# Minibinder variants against demethyldecarbamoylnovobiocin O-methyltransferase

The target was demethyldecarbamoylnovobiocin O-methyltransferase from Bacillota.

Target sequence: MKAAIFGAGQGGNALINLISSDYEIVACFDNNPDKWGSIVSGLSVKPPDKLLDDNPEIIWTGSLNADAAIDIENQIRGLGFGGIIKHASDFKTKYDLRLAELRLIGDEIKKRRVAGAIAELGVYQGKFARELNQNFPDRKLYLFDTFEGFKPEDIAGERGLSKAKVGDFSNTSAADIINQMPFPGQVVIIKGRFPETIPDQEIQYALVSMDADLYEPTRQGLSYFYPRLSSGGVMLIHDYNSMQFPGVKKAVDEYLNEQKLFLIPLCDFHGTAMLIKA

Starting binder sequence: MLTKEELEELGEKLASLAFIVQGKDDDSEDEFDEFEYNAVNIFRSLYGDEGAKIAKKHMEKLR

Computed backbone of the complex, before any changes:
């Protein structure tokens, strides 16, 4: 089957390596004129107006961004292509190791009847929170986020550890979070800067997802959530091994040393680590 | 034990698949560098320093 690649970026290069055994790749295209004539896996990158010249039966789009993939699909159809279109971005939901880890850990929590609610500190656009809700439909899910991005106090606590700026990750909404939840009646939104948002009621947790990115909210989250884990409860710590957010590792390592705890790194390509409460 | 040829082929396929699946939605240099860091560390754990070099080589080809 003759295939063409639309998108000569990082996703397109990776896609060619994956599909070249199943397809005769006859052409590569990109919208960026600066890429035209460059070589990607032995193919010269062409302008999109040449899309039909090699008579492809299938076009794979190389964008990892789902919205961009939709726009490119519309462009390809507008140029007169009537064949099959597939997207590199469609692979994410099929093979995401963080979701596989969550399912396996979730199965153990349920099998062992570990008591407690579910929480996430650092929600952003709610993609992982949705999976938490899906995996624990009968448990409360507490979602802690400013919904305004990084705060000045937390940036100050970085002391130059990262490039993070006030307001980074501010394109989020509590209403949009609720709307994407498969079991919204279980979801409790806790808006504001942690730890100021700690509830008055005592809450016990079975699973906590720590995705706060910065040193100070990670440090505060560890101090609040770890003692409130049930025996057999789990804390997932996103970005523990991170070049972008080294404050996470710093805060966690300090807490481990102080509390005489050990962590378990996970091989998910995202630098996730976990703690289990004894 | 993998031969050098088998390790090179596996390195290319795994790095490419891992990037498509585990890569961030944002195609920025910082997000690529973050993914490369974690991929190289995993390959080092699986195949030692030789695996880390192979992973880094194939990740650089994706830039």
């Amino acid at each position: 089957m003759k295939a063409a690649i639309f998108g000569a970026g990082q996703g397109g290069n990776a896609l060619i390596n994956l599909i070249s055994s199943d397809y005769e790749i006859v052409a590569c295209f990109d919208n960026n004129p600066d890429k035209w004539g460059s070589i990607v896996s032995g193919l010269s990158v062409k302008p999109p107006d040449k899309l039909l010249d090699d008579n492809p039966e299938i076009i794979w789009t190389g964008s990892l961004n789902a919205d961009a993939a939709i726009d490119i699909e519309n462009q390809i159809r507008g140029l007169g292509f009537g064949g099959i279109i597939k997207h590199a971005s469609d692979f994410k939901t099929k093979y995401d190791l963080r979701l596989a880890e969550l399912r396996l850990i979730g199965d153990e929590i349920k099998k062992r009847r570990v008591a407690g609610a579910i929480a996430e500190l650092g929600v952003y656009q709610g993609k992982f929170a949705r999976e938490l809700n899906q995996n624990f439909p009968d448990r409360k899910l507490y979602l802690f986020d400013t919904f305004e991005g990084f705060k000045p106090e937390d940036i100050a606590g970085e002391r130059g550890l990262s490039k993070a700026k006030v307001g980074d990750f501010s394109n989020t909404s509590a209403a949009d979070i609720i709307n994407q939840m498969p079991f919204p009646g279980q979801v409790v939104i806790i808006k504001g800067r942690f730890p100021e948002t700690i509830p008055d009621q005592e809450i016990q947790y079975a699973l906590v997802s720590m995705d706060a990115d910065l040193y100070e909210p990670t440090r505060q989250g560890l101090s609040y959530f770890y003692p409130r884990l049930s025996s057999g409860g789990v804390m997932l710590i996103h970005d523990y091994n991170s070049m972008q957010f080294p404050g996470v590792k710093k805060a966690v390592d300090e807490y481990l040393n102080e509390q005489k705890l050990f962590l378990i790194p996970l091989c998910d390509f995202h630098g996730t680590a976990m703690l289990i409460k004894a | 034990m993998l031969t050098k040829e088998e390790l090179e082929e596996l390195g290319e396929k795994l790095a490419s698949l891992a990037f498509i699946v585990q890569g961030k939605d944002d195609d920025s240099e910082d997000e690529f560098d973050e993914f490369e860091y974690n991929a190289v560390n995993i390959f080092r754990s699986l195949y030692g320093d030789e695996g880390a070099k192979i992973a880094k080589k194939h990740m650089e080809k994706l830039r």

All structures and binding effects described here were computed, not measured.

## Round 1

Binder Gln22 to Met and Leu62 to Ile were together predicted to be neutral, and the starting design remained the current lead. Gln22 had hydrogen-bonded to target His270 and packed against Asp96, Leu97 and Phe269, whereas Met only grazed target Lys92. Ile62 gave up leucine's packing on target Asn13 and Ala14. Neither set of original contacts appeared essential.

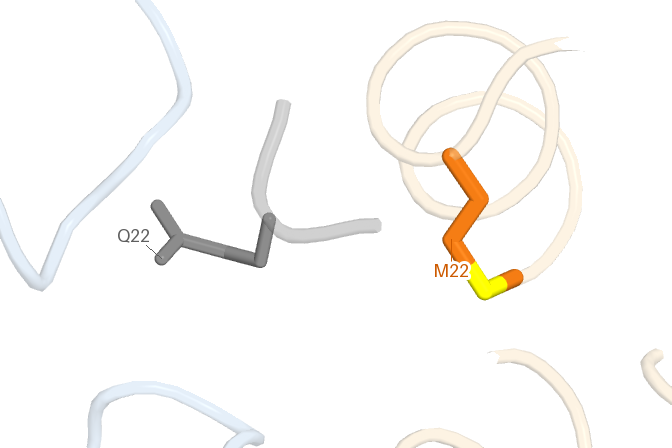
Gln22 to Met, with the old binder laid onto the new pose, the old side chain gray and the new one orange; target residues, blue in other close-ups, are too distant to appear. In every panel, a dashed line is a polar contact in that particular model; only those that persist from model to model count as bonds in the text.

## Round 2

Binder Ile20 to Lys with Tyr37 to Gly had a strongly negative predicted effect. Ile20, on helix 1, had sat among target Ala14, Leu15, Leu18, Leu64, Ala88 and Phe91, while Tyr37, on helix 2, lay against target Asn241 and Met243. The variant could not be placed reliably. Burying a charge in that nonpolar pocket was a plausible cost, as was replacing a helical aromatic residue with flexible glycine.

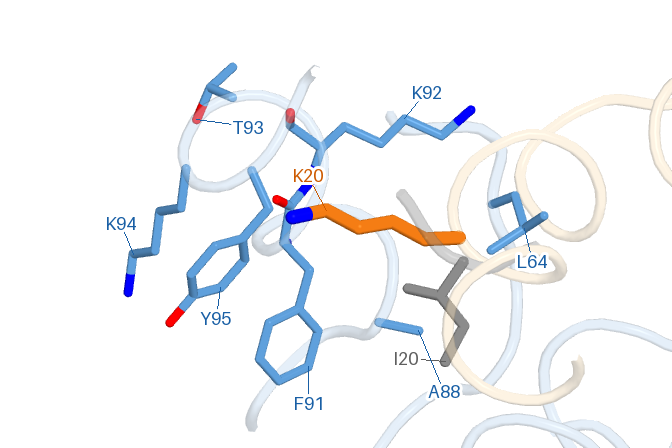
Ile20 to Lys, laid onto the earlier pose, near target Leu64, Ala88, Phe91 and Lys92.

## Round 3

Binder Ile20 to Tyr and Glu34 to Phe were jointly predicted to be deleterious. No dependable binding position emerged. Tyrosine may have been too large for the pocket, and phenylalanine could not reproduce the hydrogen bonds from Glu34 to target Ser242 and the backbone of Met243 and Gln244.

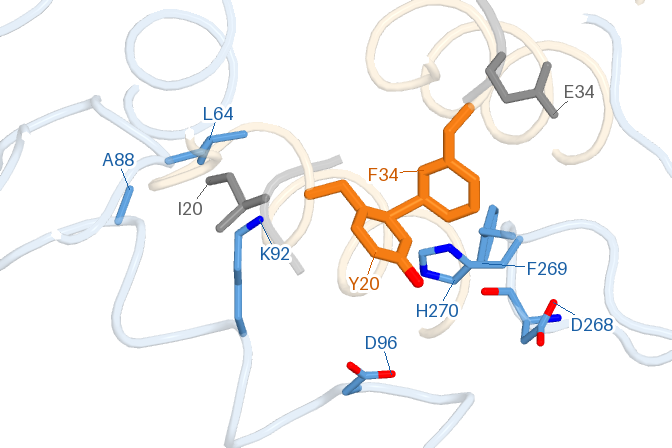
Ile20 to Tyr and Glu34 to Phe, laid onto the earlier pose, with target Leu64, Ala88, Phe269 and His270.

## Round 4

For binder Ser16 to Ala, the predicted effect was strongly positive, and this variant became the current lead. Alanine kept the packing on target Ala14 and Leu18 but lost serine's hydrogen bond to target Asn17. Nearby, binder Lys13 gained hydrogen bonds to target Ser21 and the Leu18 backbone. A methyl group probably suited this nonpolar spot better than a hydroxyl, and alanine may also have steadied helix 1.

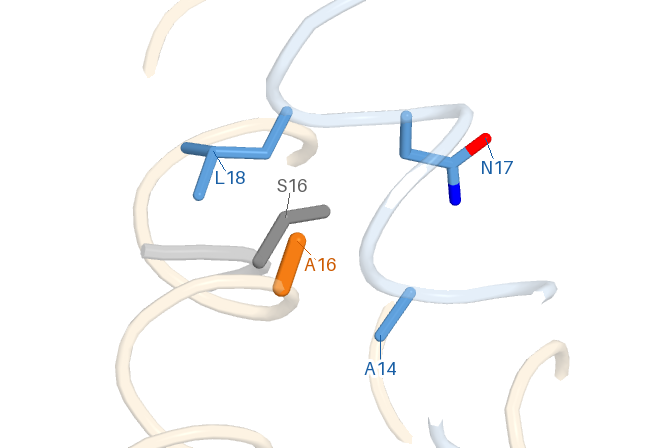
Ser16 to Ala beside target Ala14, Asn17 and Leu18.

## Round 5

Binder Gln22 to Tyr was predicted to be highly deleterious. In the current lead, Gln22 packed only against target Phe269. Tyrosine added packing on target Asp96 and His270 and hydrogen bonds to the backbone of Leu97 and Asp268. These gains did not explain the decline, though accommodating a rigid ring at the end of helix 1 may have been costly.

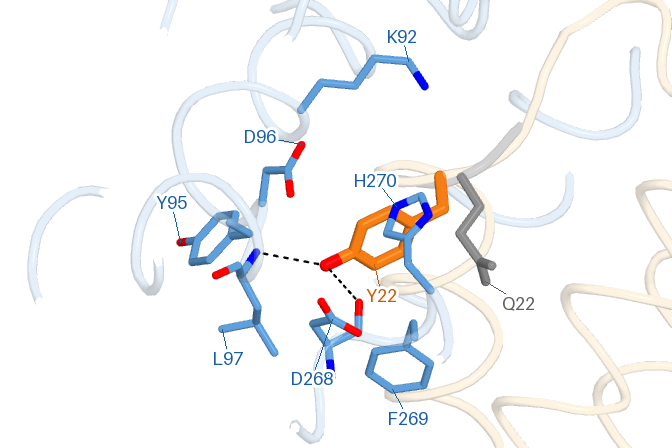
Gln22 to Tyr among target Asp96, Leu97, Asp268, Phe269 and His270.

## Round 6

Pairing binder Phe19 to Lys with Leu62 to Ile gave a large negative predicted effect. Phe19 had rested against target Gln10 and Leu64, and Leu62 against Asn13 and Ala14; the variant's placement was uncertain. Because Ile62 had been tolerated in round 1, trading the aromatic ring for a charge was the likelier cause.

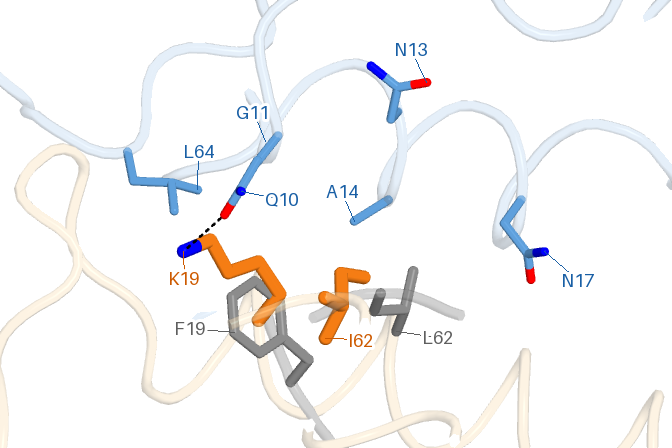
Phe19 to Lys and Leu62 to Ile, with target Gln10, Asn13, Ala14 and Leu64.

## Round 7

Binder Phe19 to Gln and Phe32 to Thr were predicted to be strongly deleterious. The modelled complex had no trustworthy arrangement. A polar residue again replaced the ring that covered target Gln10 and Leu64. Phe32 had only brushed target Gln10, but it might have supported the binder's own fold, so either edit could have contributed.

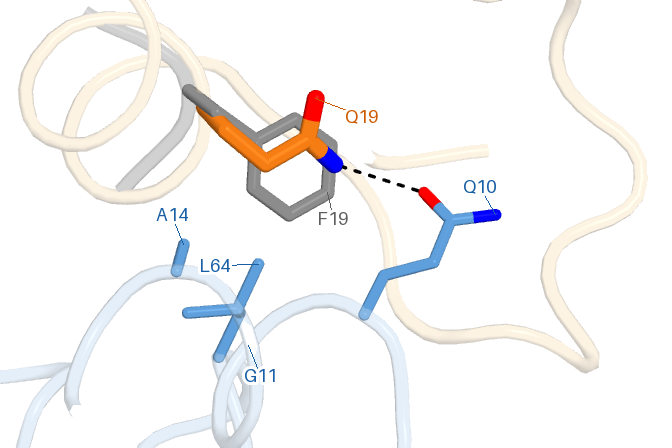
Phe19 to Gln near target Gln10, Gly11, Ala14 and Leu64.

## Round 8

The predicted effect of binder Asn38 to Gln was negative. Asn38, on helix 2, had hydrogen-bonded to the backbone of target Phe269. Glutamine still packed on that residue but bonded to the backbone of target Asn241 and Gly271 instead. The shorter amide apparently matched the spacing to this loop better.

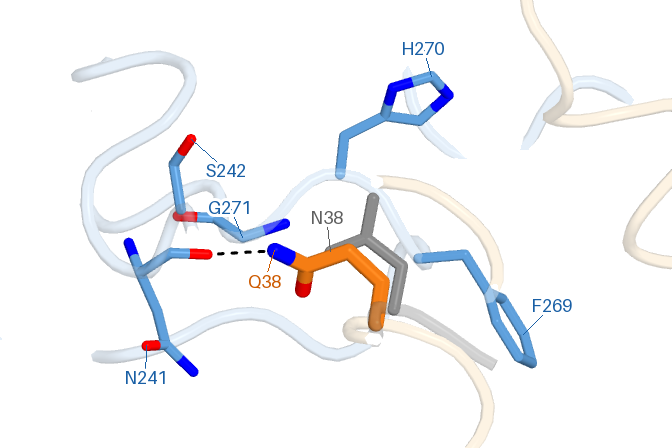
Asn38 to Gln with target Asn241, Phe269 and Gly271.

## Round 9

Binder Ala16 to Leu, made alongside Arg63 to Met, was predicted to be highly deleterious. The binder no longer had a well-defined position on the target. Terminal Arg63 had scarcely reached target Gln10, so suspicion fell mainly on leucine crowding the space that Ala16 occupied against target Ala14 and Leu18.

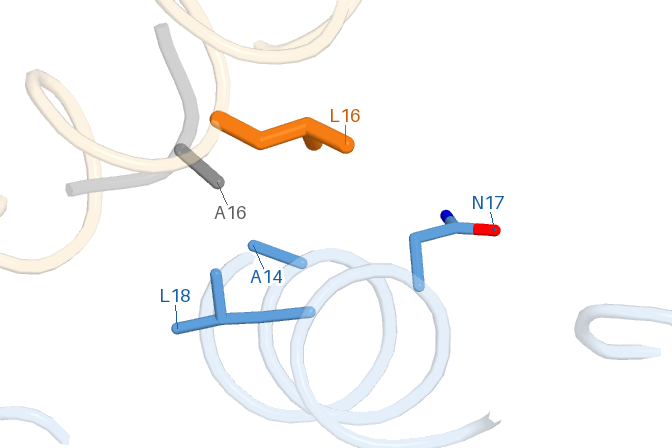
Ala16 to Leu beside target Ala14, Asn17 and Leu18.

## Round 10

With binder Phe32 to Thr and Glu34 to Gln, the predicted effect was strongly negative. Gln34 removed a like-charge pairing with target Asp239 and kept the bond to Ser242, but lost the hydrogen bonds to the backbone of Met243 and Gln244. Thr32 made no lasting target contact. That backbone may favor a carboxylate, although Thr32 had also been present in round 7 and could have been responsible.

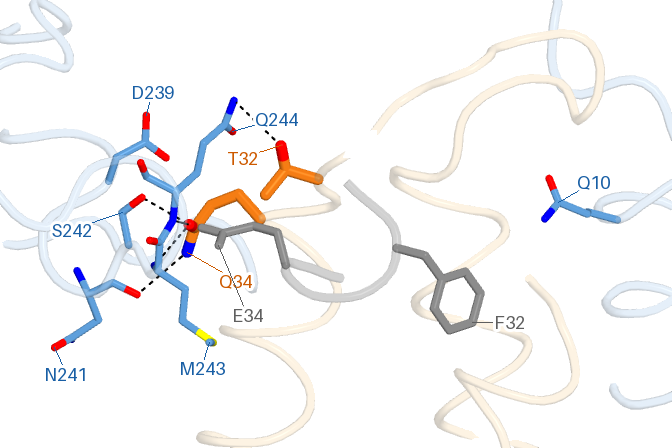
Glu34 to Gln and Phe32 to Thr, with target Gln10, Asp239, Ser242, Met243 and Gln244.

## Round 11

Binder Asp30 to Gly plus Arg63 to Tyr was predicted to be strongly deleterious. Glycine abolished the salt bridge to target Lys163, while position 63 stayed at the fringe of target Gln10. Binder Ile20 and Val21 also lost their backbone hydrogen bonds to target Lys92. The missing charge pair and a looser helix 2 were both plausible causes.

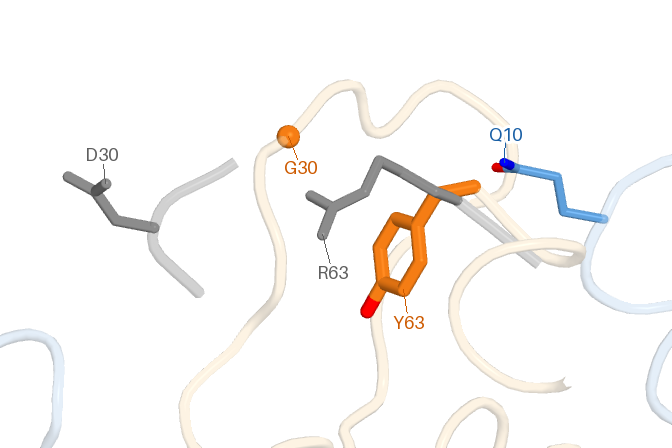
Asp30 to Gly and Arg63 to Tyr, with the old binder laid onto the new pose and target Gln10 drawn.

## Round 12

Binder Glu12 to Arg and Leu14 to Phe were together predicted to be beneficial, and both joined Ala16 in the current lead. Arg12 kept the packing on target Asn17 and added a hydrogen bond to its backbone. Phe14 reached target Phe269, whereas leucine had made no consistent contact. The gain could have come from the new hydrogen bond, the aromatic packing or both.

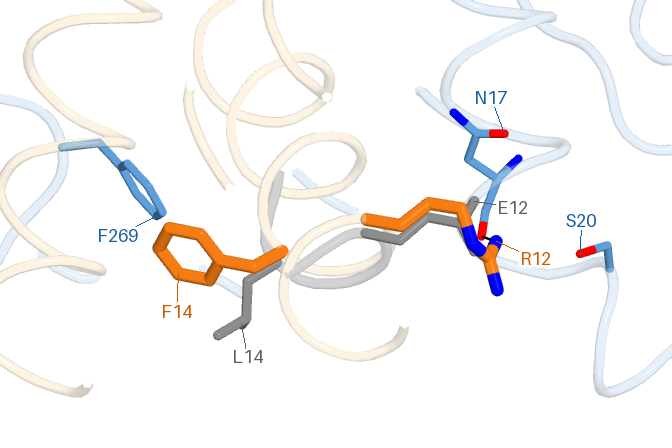
Glu12 to Arg and Leu14 to Phe, with target Asn17, Ser20 and Phe269.

## Round 13

Binder Arg12 to Phe with Ile20 to Gly had a large negative predicted effect. No reliable complex was obtained. Phenylalanine lacked arginine's side-chain donors for the target Asn17 backbone, and glycine would have emptied the pocket around target Leu15, Leu64 and Phe91 while probably weakening helix 1.

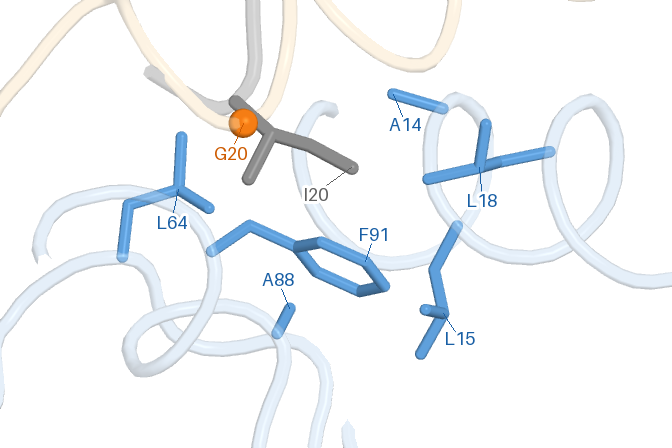
Ile20 to Gly, laid onto the earlier pose, among target Ala14, Leu15, Leu18, Leu64, Ala88 and Phe91.

## Round 14

The combination of binder Glu9 to Tyr and Arg12 to Leu was predicted to be deleterious. Position 9 only skimmed target Ser21 with either side chain. Leu12 still packed on target Asn17 but lost the bond to its backbone. This suggested value in Arg12, though binder Lys13 took over that bond, and binder Asn38 also lost its bond to target Phe269.

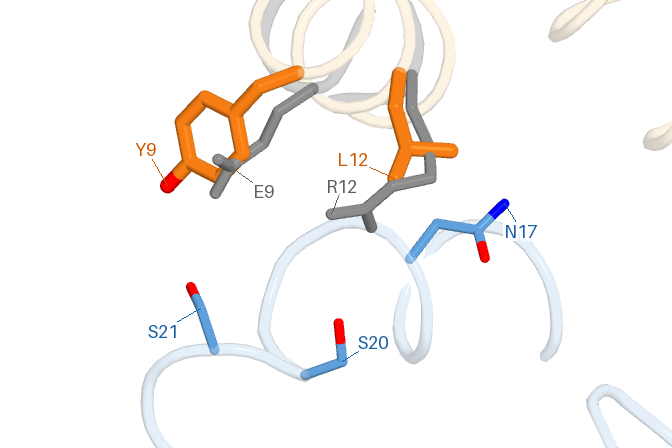
Arg12 to Leu and Glu9 to Tyr near target Asn17, Ser20 and Ser21.

## Round 15

For binder Ala16 to Asp, the predicted effect was strongly negative. Aspartate retained the packing on target Ala14, Asn17 and Leu18 and hydrogen-bonded to Asn17, but binder Arg12 lost its hold on that residue. Burying a charge probably cost more than the bond returned. Like serine, aspartate ranked below alanine despite making this hydrogen bond.

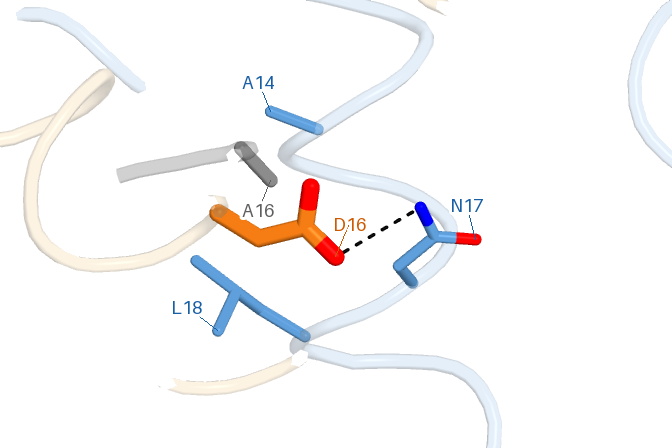
Ala16 to Asp beside target Ala14, Asn17 and Leu18.

## Round 16

Binder Lys24 to Gln was predicted to be neutral and was not carried forward. Lysine, in the loop after helix 1, had made only glancing contact with target Leu64, and glutamine was similarly marginal against target Leu64, Asn65 and Lys92. The charge here seemed to matter little.

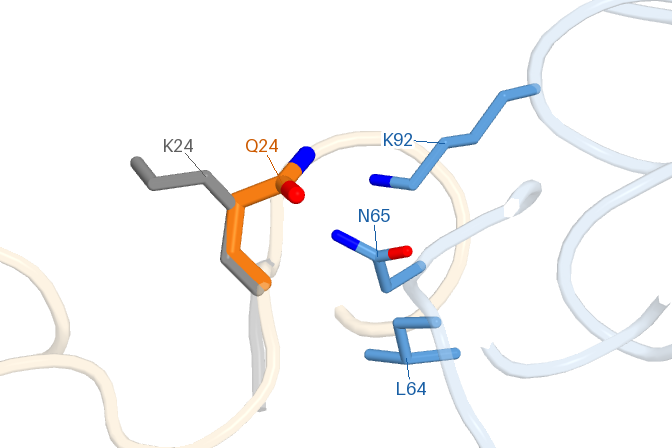
Lys24 to Gln near target Leu64, Asn65 and Lys92.

## Round 17

Binder Ala16 to Val and Phe19 to Tyr were predicted to be highly deleterious as a pair. Valine packed on target Ala14 but no longer on Asn17 or Leu18, and binder Arg12 and Lys13 lost contacts with the same stretch. Tyr19 kept the ring's packing on target Gln10 and Leu64. This pointed to branched valine disturbing the fit of helix 1, without excluding a cost from tyrosine's hydroxyl.

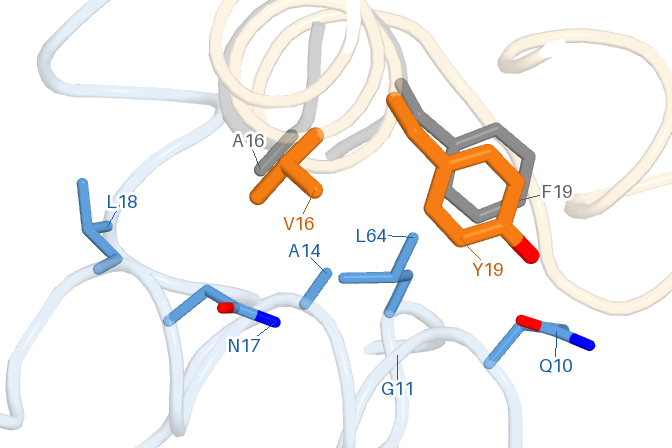
Phe19 to Tyr and Ala16 to Val, with target Gln10, Ala14, Asn17, Leu18 and Leu64.

## The resulting design

The best design came from round 12 and carried Ser16 to Ala, Glu12 to Arg and Leu14 to Phe. Their combined predicted effect relative to the start was strongly positive, and the interface was modelled with confidence.

Final binder sequence: MLTKEELEELGRKFAALAFIVQGKDDDSEDEFDEFEYNAVNIFRSLYGDEGAKIAKKHMEKLR

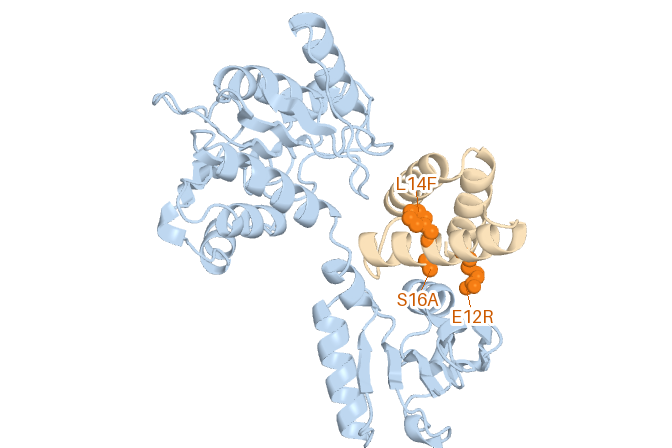
The whole final complex, with the target pale blue, the binder pale orange and side chains that differ from the start as orange spheres.

## What this target wants from a binder

On binder helix 1, the predictions favored a small nonpolar residue at position 16, against target Ala14, Asn17 and Leu18; single edits ranked alanine far above serine and aspartate. Paired edits gave less direct support for aliphatic Ile20 in the hydrophobic pocket, aromatic Phe19 against target Gln10 and Leu64, aromatic Phe14 against target Phe269, and a hydrogen-bond donor, Arg12, near the target Asn17 backbone.

On binder helix 2, they favored the short amide of Asn38 at the target Phe269 backbone. Paired edits also argued for keeping acidic Asp30 opposite target Lys163, acidic Glu34 at the target's Ser242 loop, and the rings of binder Phe32 and Tyr37.

The predictions disfavored bulk or charge at binder position 16, tyrosine at 22 and a longer amide at 38, along with variants carrying polar residues at 19, lysine, tyrosine or glycine at 20, or glycine at 30 or 37. Met22, Gln24 and Ile62 were tolerated in variants that brought no predicted gain.